Client: The target is a Campylobacter RelE family toxin, from a type II toxin-antitoxin system. Its site mixes greasy side chains with charges of both signs and exposed backbone. How does an antibody Fv satisfy them all?

The target sequence: MQWRIDFHKEVYKEFEKIGKVDSLFIIDKLKEFEKSYSEEFEKELIKIKKIKKLKTKSNIYRLRLRTFRVLYAKNNGILRLLVVRVRHRKNAYQNLETLDNIVENFENKIEQE

The starting Fv: VH: EVQLQQSGAELVKPGASVKLSCTASGFTNTNDFTHWVKQRPEQGLEWIGRIHPRKGKTKYDPKFQGKATITADTSSNSAYLQLSSLTSEDTAVYYCSREESFSAFAYWGQGTLVTVSA VL: DIQMTQSPSSLSASLGGKVTITCKASQDVTMGVAWYQHKPGKGPRLLIHYAMLESPGIPSRFSGSGSGRDYSFSISNLEPEDIATYYCLQPDSPSTFGGGTKLEIK

Modelled complex:
């Protein structure tokens, strides 16, 4: 089963702050992650602490990429991952509650648009 | 690396229909949209529409509603563009393009020339 | 629909020079603009996506910038293979292209 990663629209602004070189690195690694992704693969990465399920109202997962953190949600029904934040580790966990509505709306989608 | 191969050139009469094909090879994601794009002689590129290859759901530019029909066949990794009621305004090169997760129009076919001539 | 106004429609420049092409959108383009090179007989080639990020394998002499409605694309150290038509694209559906810029090199 093939999953697809999408970026939430606000993430594009975060790439501007991160800069070109690091953004290309992050995108390259997310392409690799997409190709390998399954829920079983995710569980393996949780075991080695590469991924962590955050303690949030909505189901947010954090992937570590060097000094950056990628926050994502998943929807198994439509085989999609939605990246909702990409930030340096210092700023990655600020105001997580602002992501809850985005994640919950995404989790409830039954069709791809 | 995804590669898109389009069907050969078409010479057709006004009022007829034509069906163009676009076949993907290499690693493909069945959730990636396939787009069709029109380019008339000495004109720019116009988006026609897109199809989700697995779900079959389409979206069209209103200009092409009723003119274009996009379909897909996941078993052959192919998408199709059917053009109906052909006129001289339909003489163009038609491109297919496949998105990837991080680029909406990442891969392009070589184009198919359709010539509508009385 | 978001309209893309691309300028100039054509230009001529010397080898080793630099050119700049602009696109202005009728509304904000939140996902950024992409830039393509198109040569006759071939499909368009993705050069820049997200306004500023080179596609894999694209030389750094191609660059992009901009946000909101105003986007720029530049080619430095012009080479003969850069003779082509260049397009901007806003990728939201319905996707829209700029009118194109034909580049000639003297």
């Amino acid at each position: 089963m093939q999953w697809r990663i999408d970026f939430h629209k606000e993430v594009y602004k975060e790439f501007e702050k991160i800069g070109k070189v690091d953004s290309l690195f992050i995108i390259d690694k997310l392409k690799e992650f997409e190709k390998s992704y399954s829920e079983e693969f995710e569980k393996e990465l949780i075991k080695i602490k590469k991924i962590k399920k955050l303690k949030t109202k909505s189901n947010i997962y954090r992937l570590r990429l060097r000094t950056f953190r990628v926050l994502y949600a998943k929807n198994n029904g439509i085989l999609r991952l939605l990246v909702v934040r990409v930030r340096h580790r210092k700023n990655a966990y600020q105001n997580l509650e602002t992501l809850d509505n985005i994640v919950e709306n995404f989790e409830n989608k039954i069709e791809q648009e | 690396e995804v590669q898109l191969q389009q069907s050969g050139a078409e010479l057709v009469k006004p009022g007829a229909s034509v069906k163009l094909s676009c076949t993907a090879s290499g690693f493909t994601n069945t959730n990636d949209f396939t787009h069709w794009v029109k380019q008339r002689p000495e004109q720019g590129l116009e988006w026609i529409g897109r199809i989700h290859p697995r779900k079959g759901k389409t979206k069209y530019d209103p200009k092409f509603q009723g003119k274009a029909t996009i379909t897909a066949d996941t078993s052959s990794n192919s998408a199709y563009l059917q053009l109906s009621s052909l006129t001289s305004e339909d003489t163009a090169v038609y491109y297919c393009s496949r998105e990837e997760s991080f680029s909406a129009f990442a891969y392009w076919g070589q184009g198919t020339l359709v010539t509508v001539s009385a | 629909d978001i309209q893309m106004t691309q300028s100039p429609s054509s230009l001529s420049a010397s080898l080793g020079g630099k050119v700049t092409i602009t696109c202005k959108a009728s509304q904000d383009v939140t996902m950024g603009v992409a830039w393509y090179q198109h040569k006759p007989g071939k499909g368009p080639r993705l050069l820049i996506h997200y306004a500023m990020l080179e596609s894999p394998g694209i030389p750094s002499r191609f660059s992009g910038s901009g946000s909101g409605r105003d986007y720029s694309f530049s080619i430095s150290n012009l080479e003969p293979e850069d003779i082509a038509t260049y397009y901007c694209l806003q990728p939201d559906s319905p996707s829209t292209f700029g009118g194109g810029t034909k580049l000639e090199i003297k």

Consultant: Everything I say about binding comes from computed structures, not measurements. H: and L: mark the heavy and light chains, each numbered sequentially, and unprefixed residues are the target's. Each variant is compared with the template, the best design so far.

Client: What does H:T28->V/L:Y50->I do?

Consultant: The prediction is essentially unchanged, so the template stays. H:T28 in CDR-H1 only grazes Q2, and valine finds no lasting contact. L:Y50 in CDR-L2 lies against F7, Y12 and I27, while isoleucine keeps just Y12. The ring seems replaceable here, though a new hydrogen bond from L:S67 to E16 may compensate.

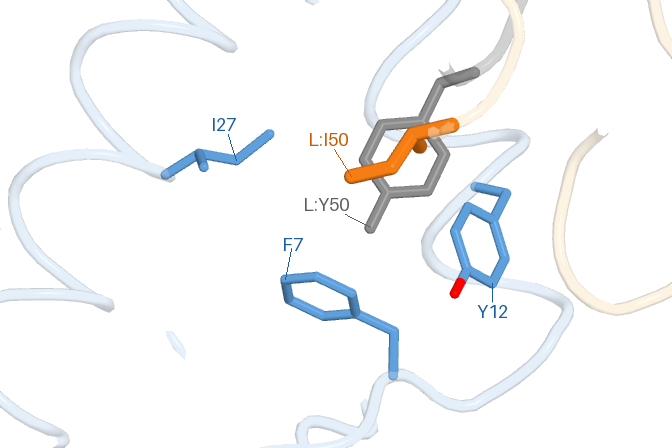
L:Y50->I beside F7, Y12 and I27, with the old side chain gray, the new one orange and target residues blue. Dashes in these pictures mark polar contacts in a single prediction; the text counts only contacts that most of the models share.

Client: And H:N31->G/H:S101->H?

Consultant: A large predicted loss. In the template, H:N31 in CDR-H1 hydrogen-bonds to the Q2 backbone, and H:S101 in CDR-H3 to E34. Glycine has no side chain to offer and histidine may crowd the serine's spot, but the variant cannot be placed reliably enough to tell.

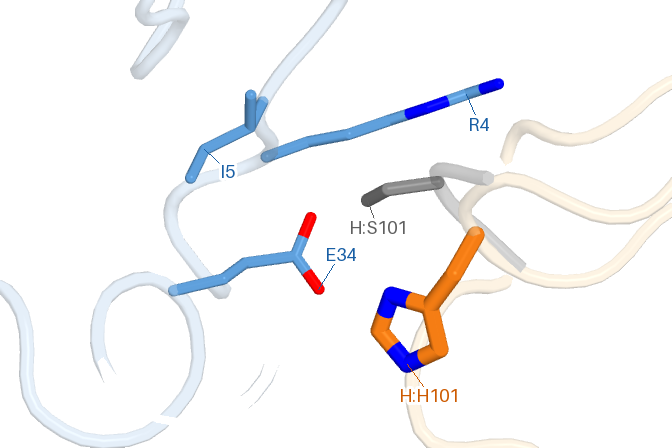
H:S101->H with R4, I5 and E34.

Client: What about H:R54->I, in CDR-H2?

Consultant: This is a predicted gain and becomes the template. Arginine hardly reaches I78 and L79, whereas isoleucine packs against M1, a natural partner for a nonpolar side chain. H:N31 also gains contact with M1 and hydrogen bonds to the I78 and L79 backbone, so part of the benefit may be indirect.

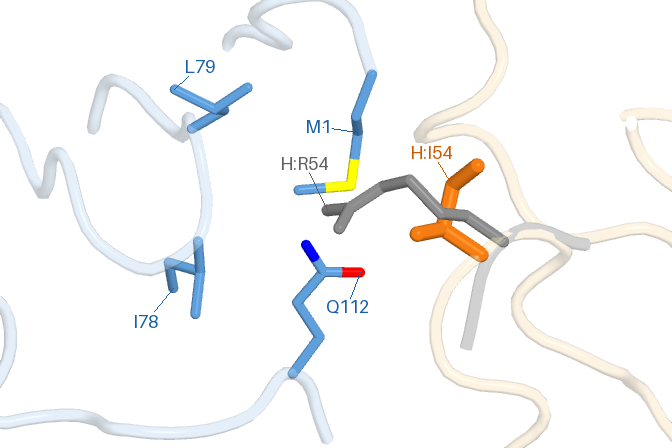
H:R54->I with M1, I78, L79 and Q112.

Client: How does L:Y50->D/L:E54->N fare?

Consultant: It gives a large predicted loss, with no dependable pose. Aspartate would put a charge where tyrosine covers Y12 and I27, and asparagine cannot keep the salt bridge from L:E54 to K20. Either could be responsible.

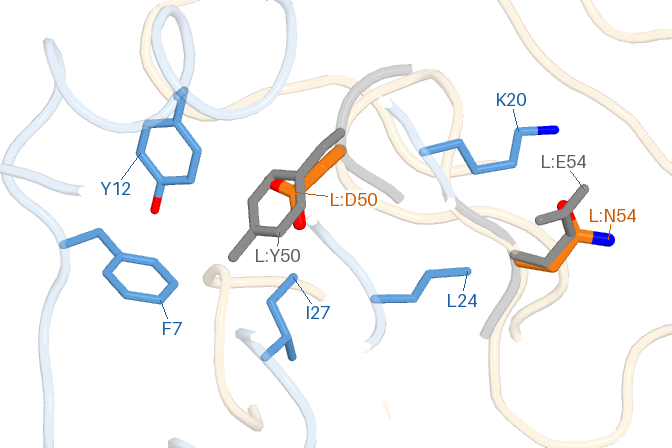
L:Y50->D/L:E54->N overlaid on the template's pose, with Y12, K20 and I27.

Client: And H:I54->L/L:Y50->T?

Consultant: The predicted loss is large. Leucine does not hold M1 as isoleucine does, and threonine keeps Y12 but gives up I27. H:N31 also leaves M1 and R4. Shape may matter as much as greasiness near M1, though the two effects cannot be separated.

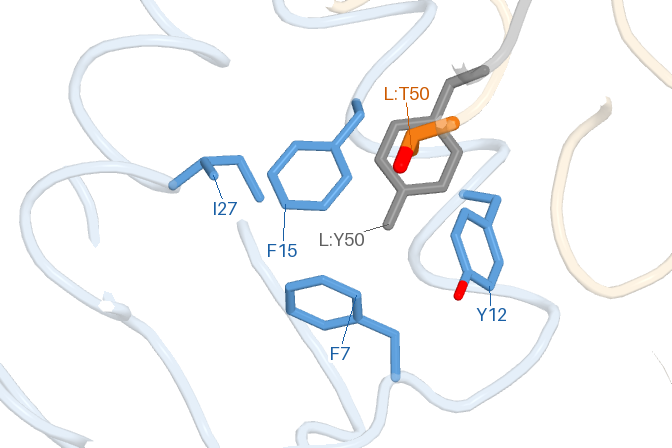
L:Y50->T with F7, Y12, F15 and I27.

Client: What comes of H:I54->Q/L:Y50->R?

Consultant: A large loss is predicted, and the model settles on no trustworthy pose. Both mutations put polar groups where the template packs, against M1 on one side and Y12 and I27 on the other. That is probably a poor match.

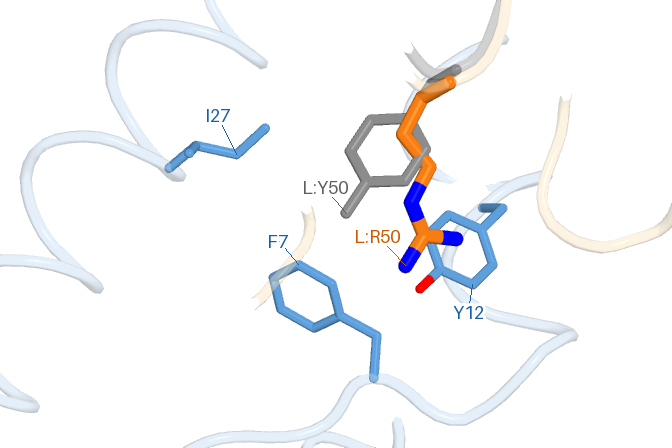
L:Y50->R overlaid on the template's pose, with F7, Y12 and I27.

Client: What about H:S101->V/L:E54->K?

Consultant: The pair brings a large predicted loss. Valine lacks the hydroxyl that suits H:S101 to hydrogen bonding with E34 and the I5 backbone, and lysine would face K20 with a like charge. With the pose uncertain, both explanations remain inferences.

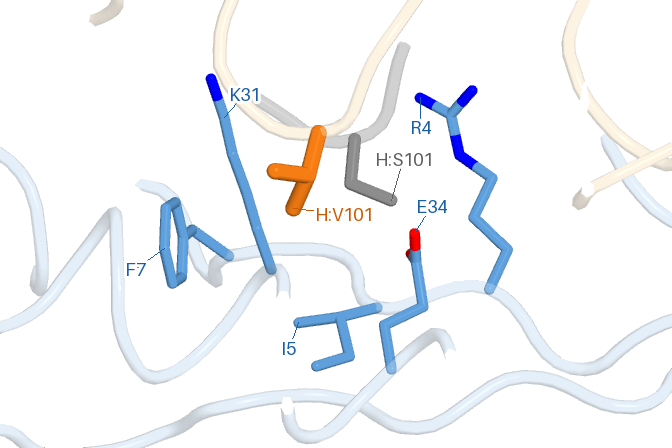
H:S101->V overlaid on the template's pose, with I5, K31 and E34.

Client: And L:L53->Y alone?

Consultant: That mutation is enough for a large predicted loss. Leucine in CDR-L2 rests on the helical residues K20, S23 and L24. Tyrosine keeps S23 and L24 but loses K20, and across the interface H:N29 loses its bond to the W3 backbone. The ring may be too bulky to sit there without disturbing the fit.

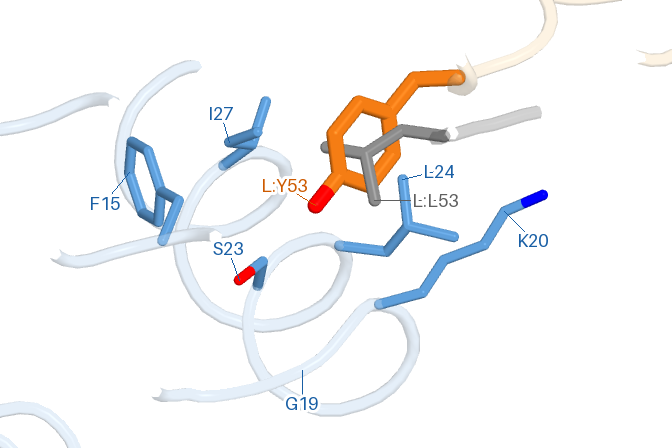
L:L53->Y with K20, S23 and L24.

Client: How about H:F27->Y/H:R50->V?

Consultant: It comes out as a large predicted loss, without a credible pose. H:F27 only brushes Q2 and K35, while H:R50 in CDR-H2 hydrogen-bonds to the E113 backbone. Valine cannot supply that bond, but the added tyrosine hydroxyl may share the blame.

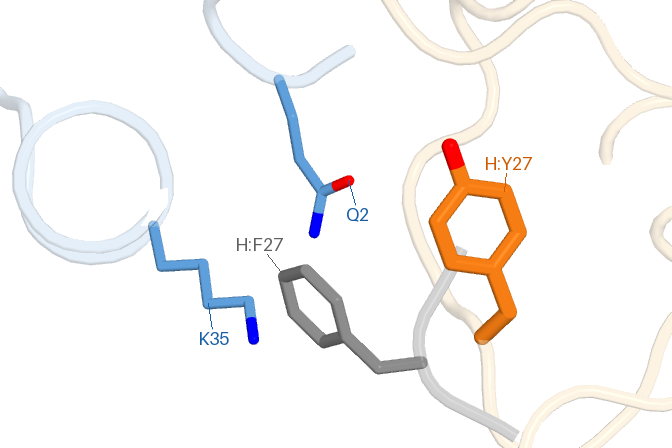
H:F27->Y overlaid on the template's pose, with Q2 and K35.

Client: What does L:L53->T do?

Consultant: It is a predicted loss. Threonine makes no steady contact where leucine covers K20, S23 and L24, probably because it is shorter and more polar. The pose shifts, bringing H:F33 onto I78 and R80 while H:N31 leaves M1 and R4.

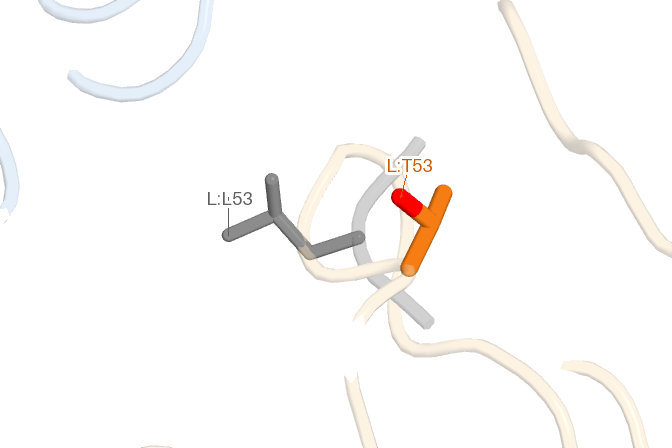
L:L53->T with the template's binder overlaid on the variant's pose and no target residue drawn.

Client: And H:F27->Y/L:L53->I?

Consultant: Together they give a large predicted loss. Tyrosine adds a hydrogen bond to Q2, but isoleucine only skims S23, L24 and I27, and both H:N31 and H:I54 let go of M1. Branching nearer the backbone may suit the helix less well, although this pair does not isolate that.

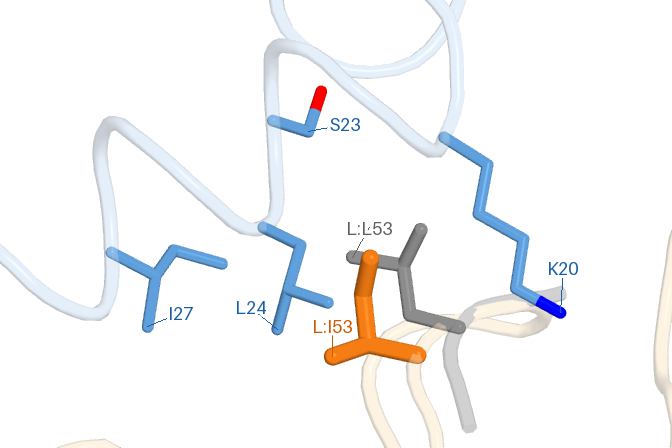
L:L53->I with K20, S23, L24 and I27.

Client: What about L:L53->E?

Consultant: The result is a predicted loss. Glutamate might seem a partner for K20, yet it holds no lasting target contact and the binder shifts. Leucine's nonpolar packing on the helix appears more useful than a possible charge pair.

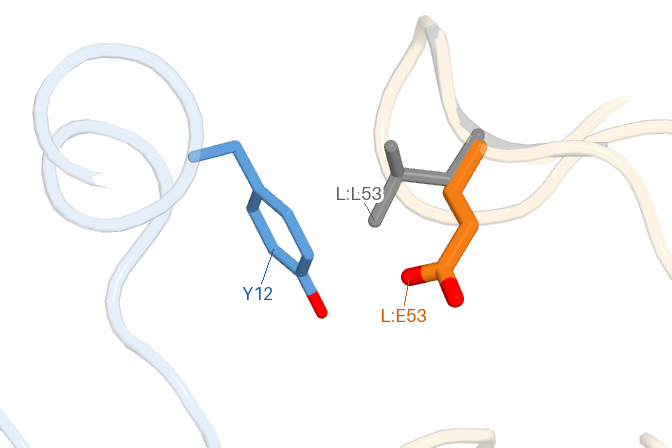
L:L53->E with Y12, the template's binder overlaid on the variant's pose.

Client: How does H:N31->D/H:D32->F fare?

Consultant: Here the predicted loss is large. Aspartate gains a salt bridge to R80 but drops asparagine's bonds to the Q2, I78 and L79 backbone, plausibly because it cannot donate hydrogen bonds. Phenylalanine replaces the H:D32 salt bridge to R4 with packing, and its share is unclear.

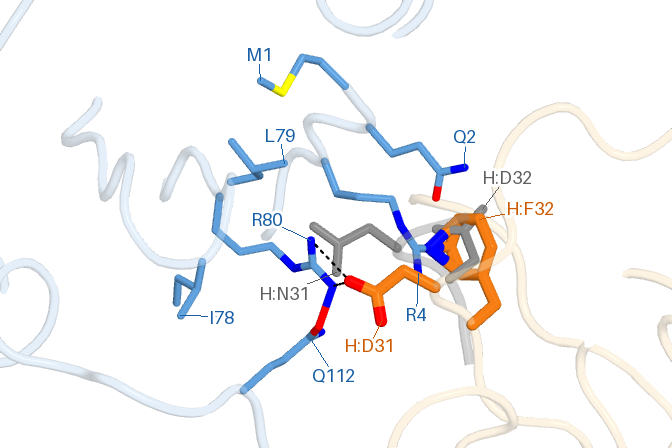
H:N31->D/H:D32->F with Q2, R4, I78, L79 and R80.

Client: And H:E100->S/H:F102->I, in CDR-H3?

Consultant: That makes a large predicted loss. H:F102 spreads over I5, F7, I27, L30 and K31, bridging strand and helix, while isoleucine reaches only I27 and K31. Serine also forfeits the H:E100 salt bridge to K31. The first variant loses that bridge without a net penalty, so I suspect the missing ring more.

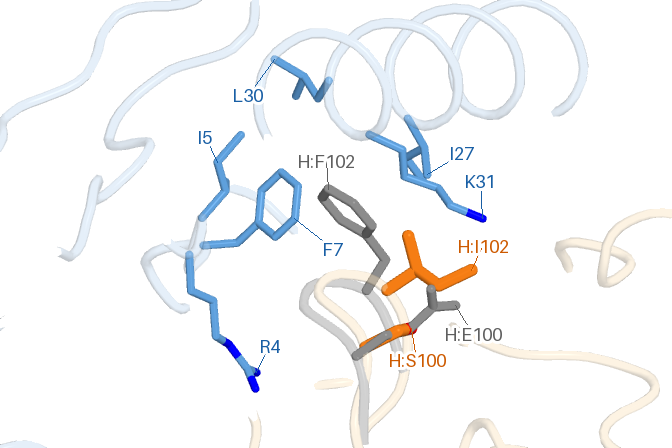
H:E100->S/H:F102->I with I5, F7, I27, L30 and K31.

Client: What about L:Y50->G?

Consultant: A predicted loss. Glycine gives up the packing on I27 and scarcely meets Y12, and the pose moves. Since the isoleucine variant holds level, this position seems to need nonpolar bulk, though not necessarily a ring.

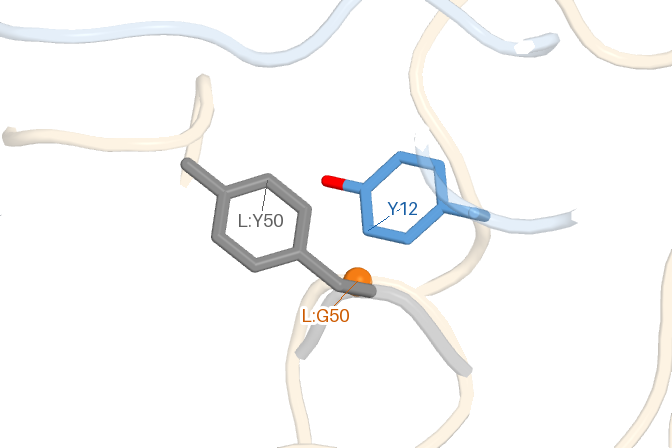
L:Y50->G with Y12, the template's binder overlaid on the variant's pose.

Client: And H:F27->S/H:D32->L?

Consultant: A gain is predicted, so both enter the template. Serine has no steady target contact, and leucine trades the salt bridge to R4 for a light touch, which hardly explains the result. Changes elsewhere may contribute: the H:N31 backbone bonds to R4 instead of R80, H:F102 adds D6, and L:T30 pairs backbone to backbone with E10.

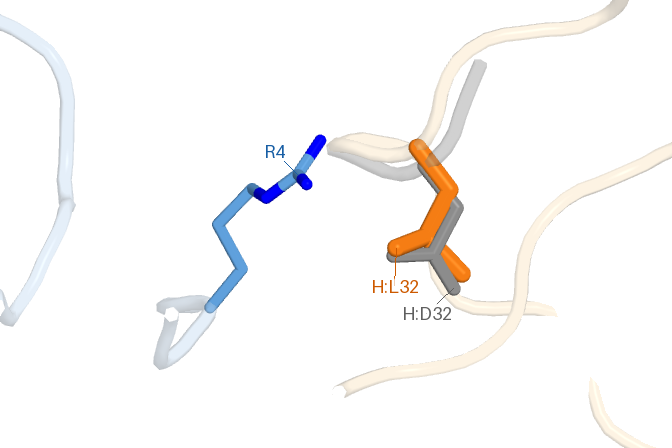
H:D32->L with R4.

Client: What does H:T30->N/L:T30->K do?

Consultant: It yields a predicted gain, and both carry forward. In CDR-H1, threonine barely meets M1 and Q2, while asparagine hydrogen-bonds with Q2, backbone included. In CDR-L1, lysine keeps the K9 packing and the backbone bond to E10, and adds a salt bridge to E10. Both suit these polar loops, so neither gets sole credit.

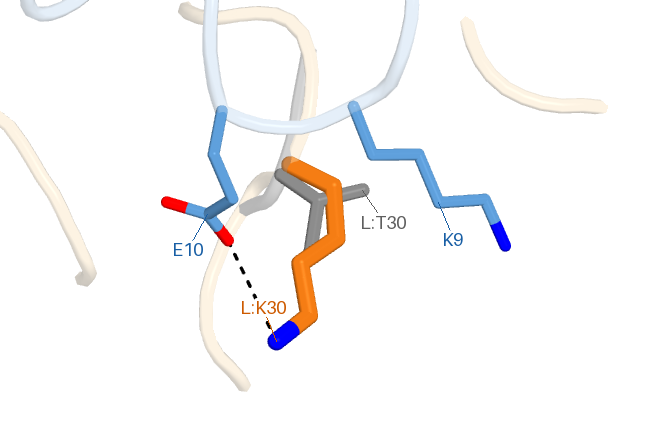
L:T30->K with K9 and E10.

Client: And H:H52->Y/L:G32->Q?

Consultant: The prediction shows a large loss. Tyrosine in CDR-H2 packs on Q112 as histidine does, and glutamine in CDR-L1 grazes K9 where glycine grazes Y12. However, H:N30 loses its bond to the Q2 backbone, and H:N31 its bonds to R4 and Q112. The added bulk may unsettle that network.

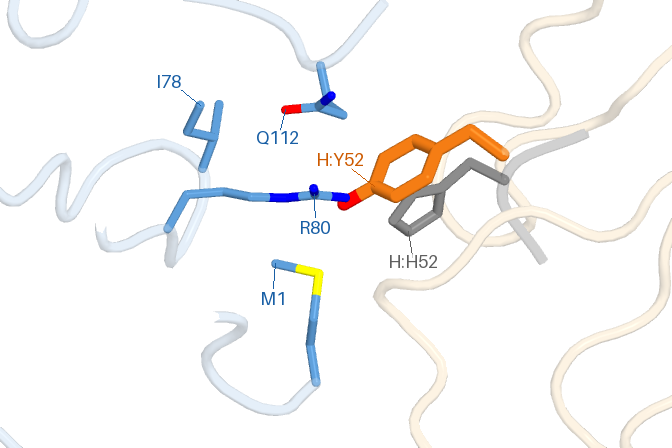
H:H52->Y with M1, I78, R80 and Q112.

Client: Which design is best overall?

Consultant: The one carrying H:F27->S/H:T30->N/H:D32->L/H:R54->I/L:T30->K, a large predicted gain over the start, with a confidently modelled interface.

Its sequence: VH: EVQLQQSGAELVKPGASVKLSCTASGSTNNNLFTHWVKQRPEQGLEWIGRIHPIKGKTKYDPKFQGKATITADTSSNSAYLQLSSLTSEDTAVYYCSREESFSAFAYWGQGTLVTVSA VL: DIQMTQSPSSLSASLGGKVTITCKASQDVKMGVAWYQHKPGKGPRLLIHYAMLESPGIPSRFSGSGSGRDYSFSISNLEPEDIATYYCLQPDSPSTFGGGTKLEIK

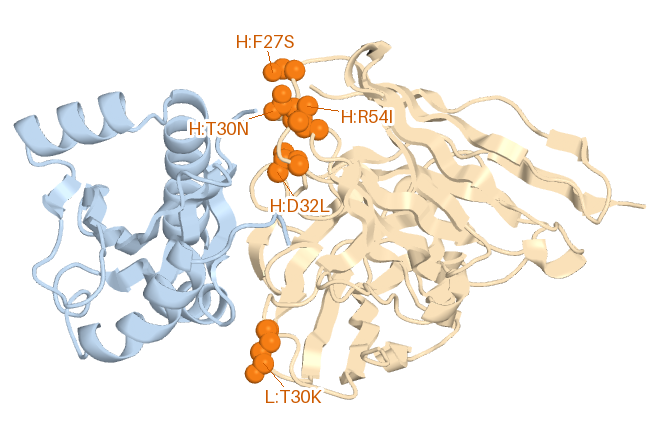
The final complex, with the target pale blue, the binder pale orange and side chains that differ from the start as orange spheres.

Client: What does this target want from a binder?

Consultant: The predictions favor nonpolar packing across its helices and adjoining strand: a broad ring at H:F102, a bulky hydrophobe at L:Y50, and leucine at L:L53. Near the target's N-terminus they favor H:I54 against M1, and amides at H:N29, H:N30 and H:N31 to bond with exposed backbone.

The favored designs also keep a small hydroxyl at H:S101 for E34, and pair L:E54 with K20 and L:K30 with E10, though these positions change only alongside others. Not every salt bridge is needed, as H:L32 shows.

The predictions argue against charge or lost bulk at L:Y50, and against every tested replacement of L:L53. With less certainty, they disfavor removing the H:N31 amide, shrinking H:F102, or enlarging H:H52 and L:G32 together.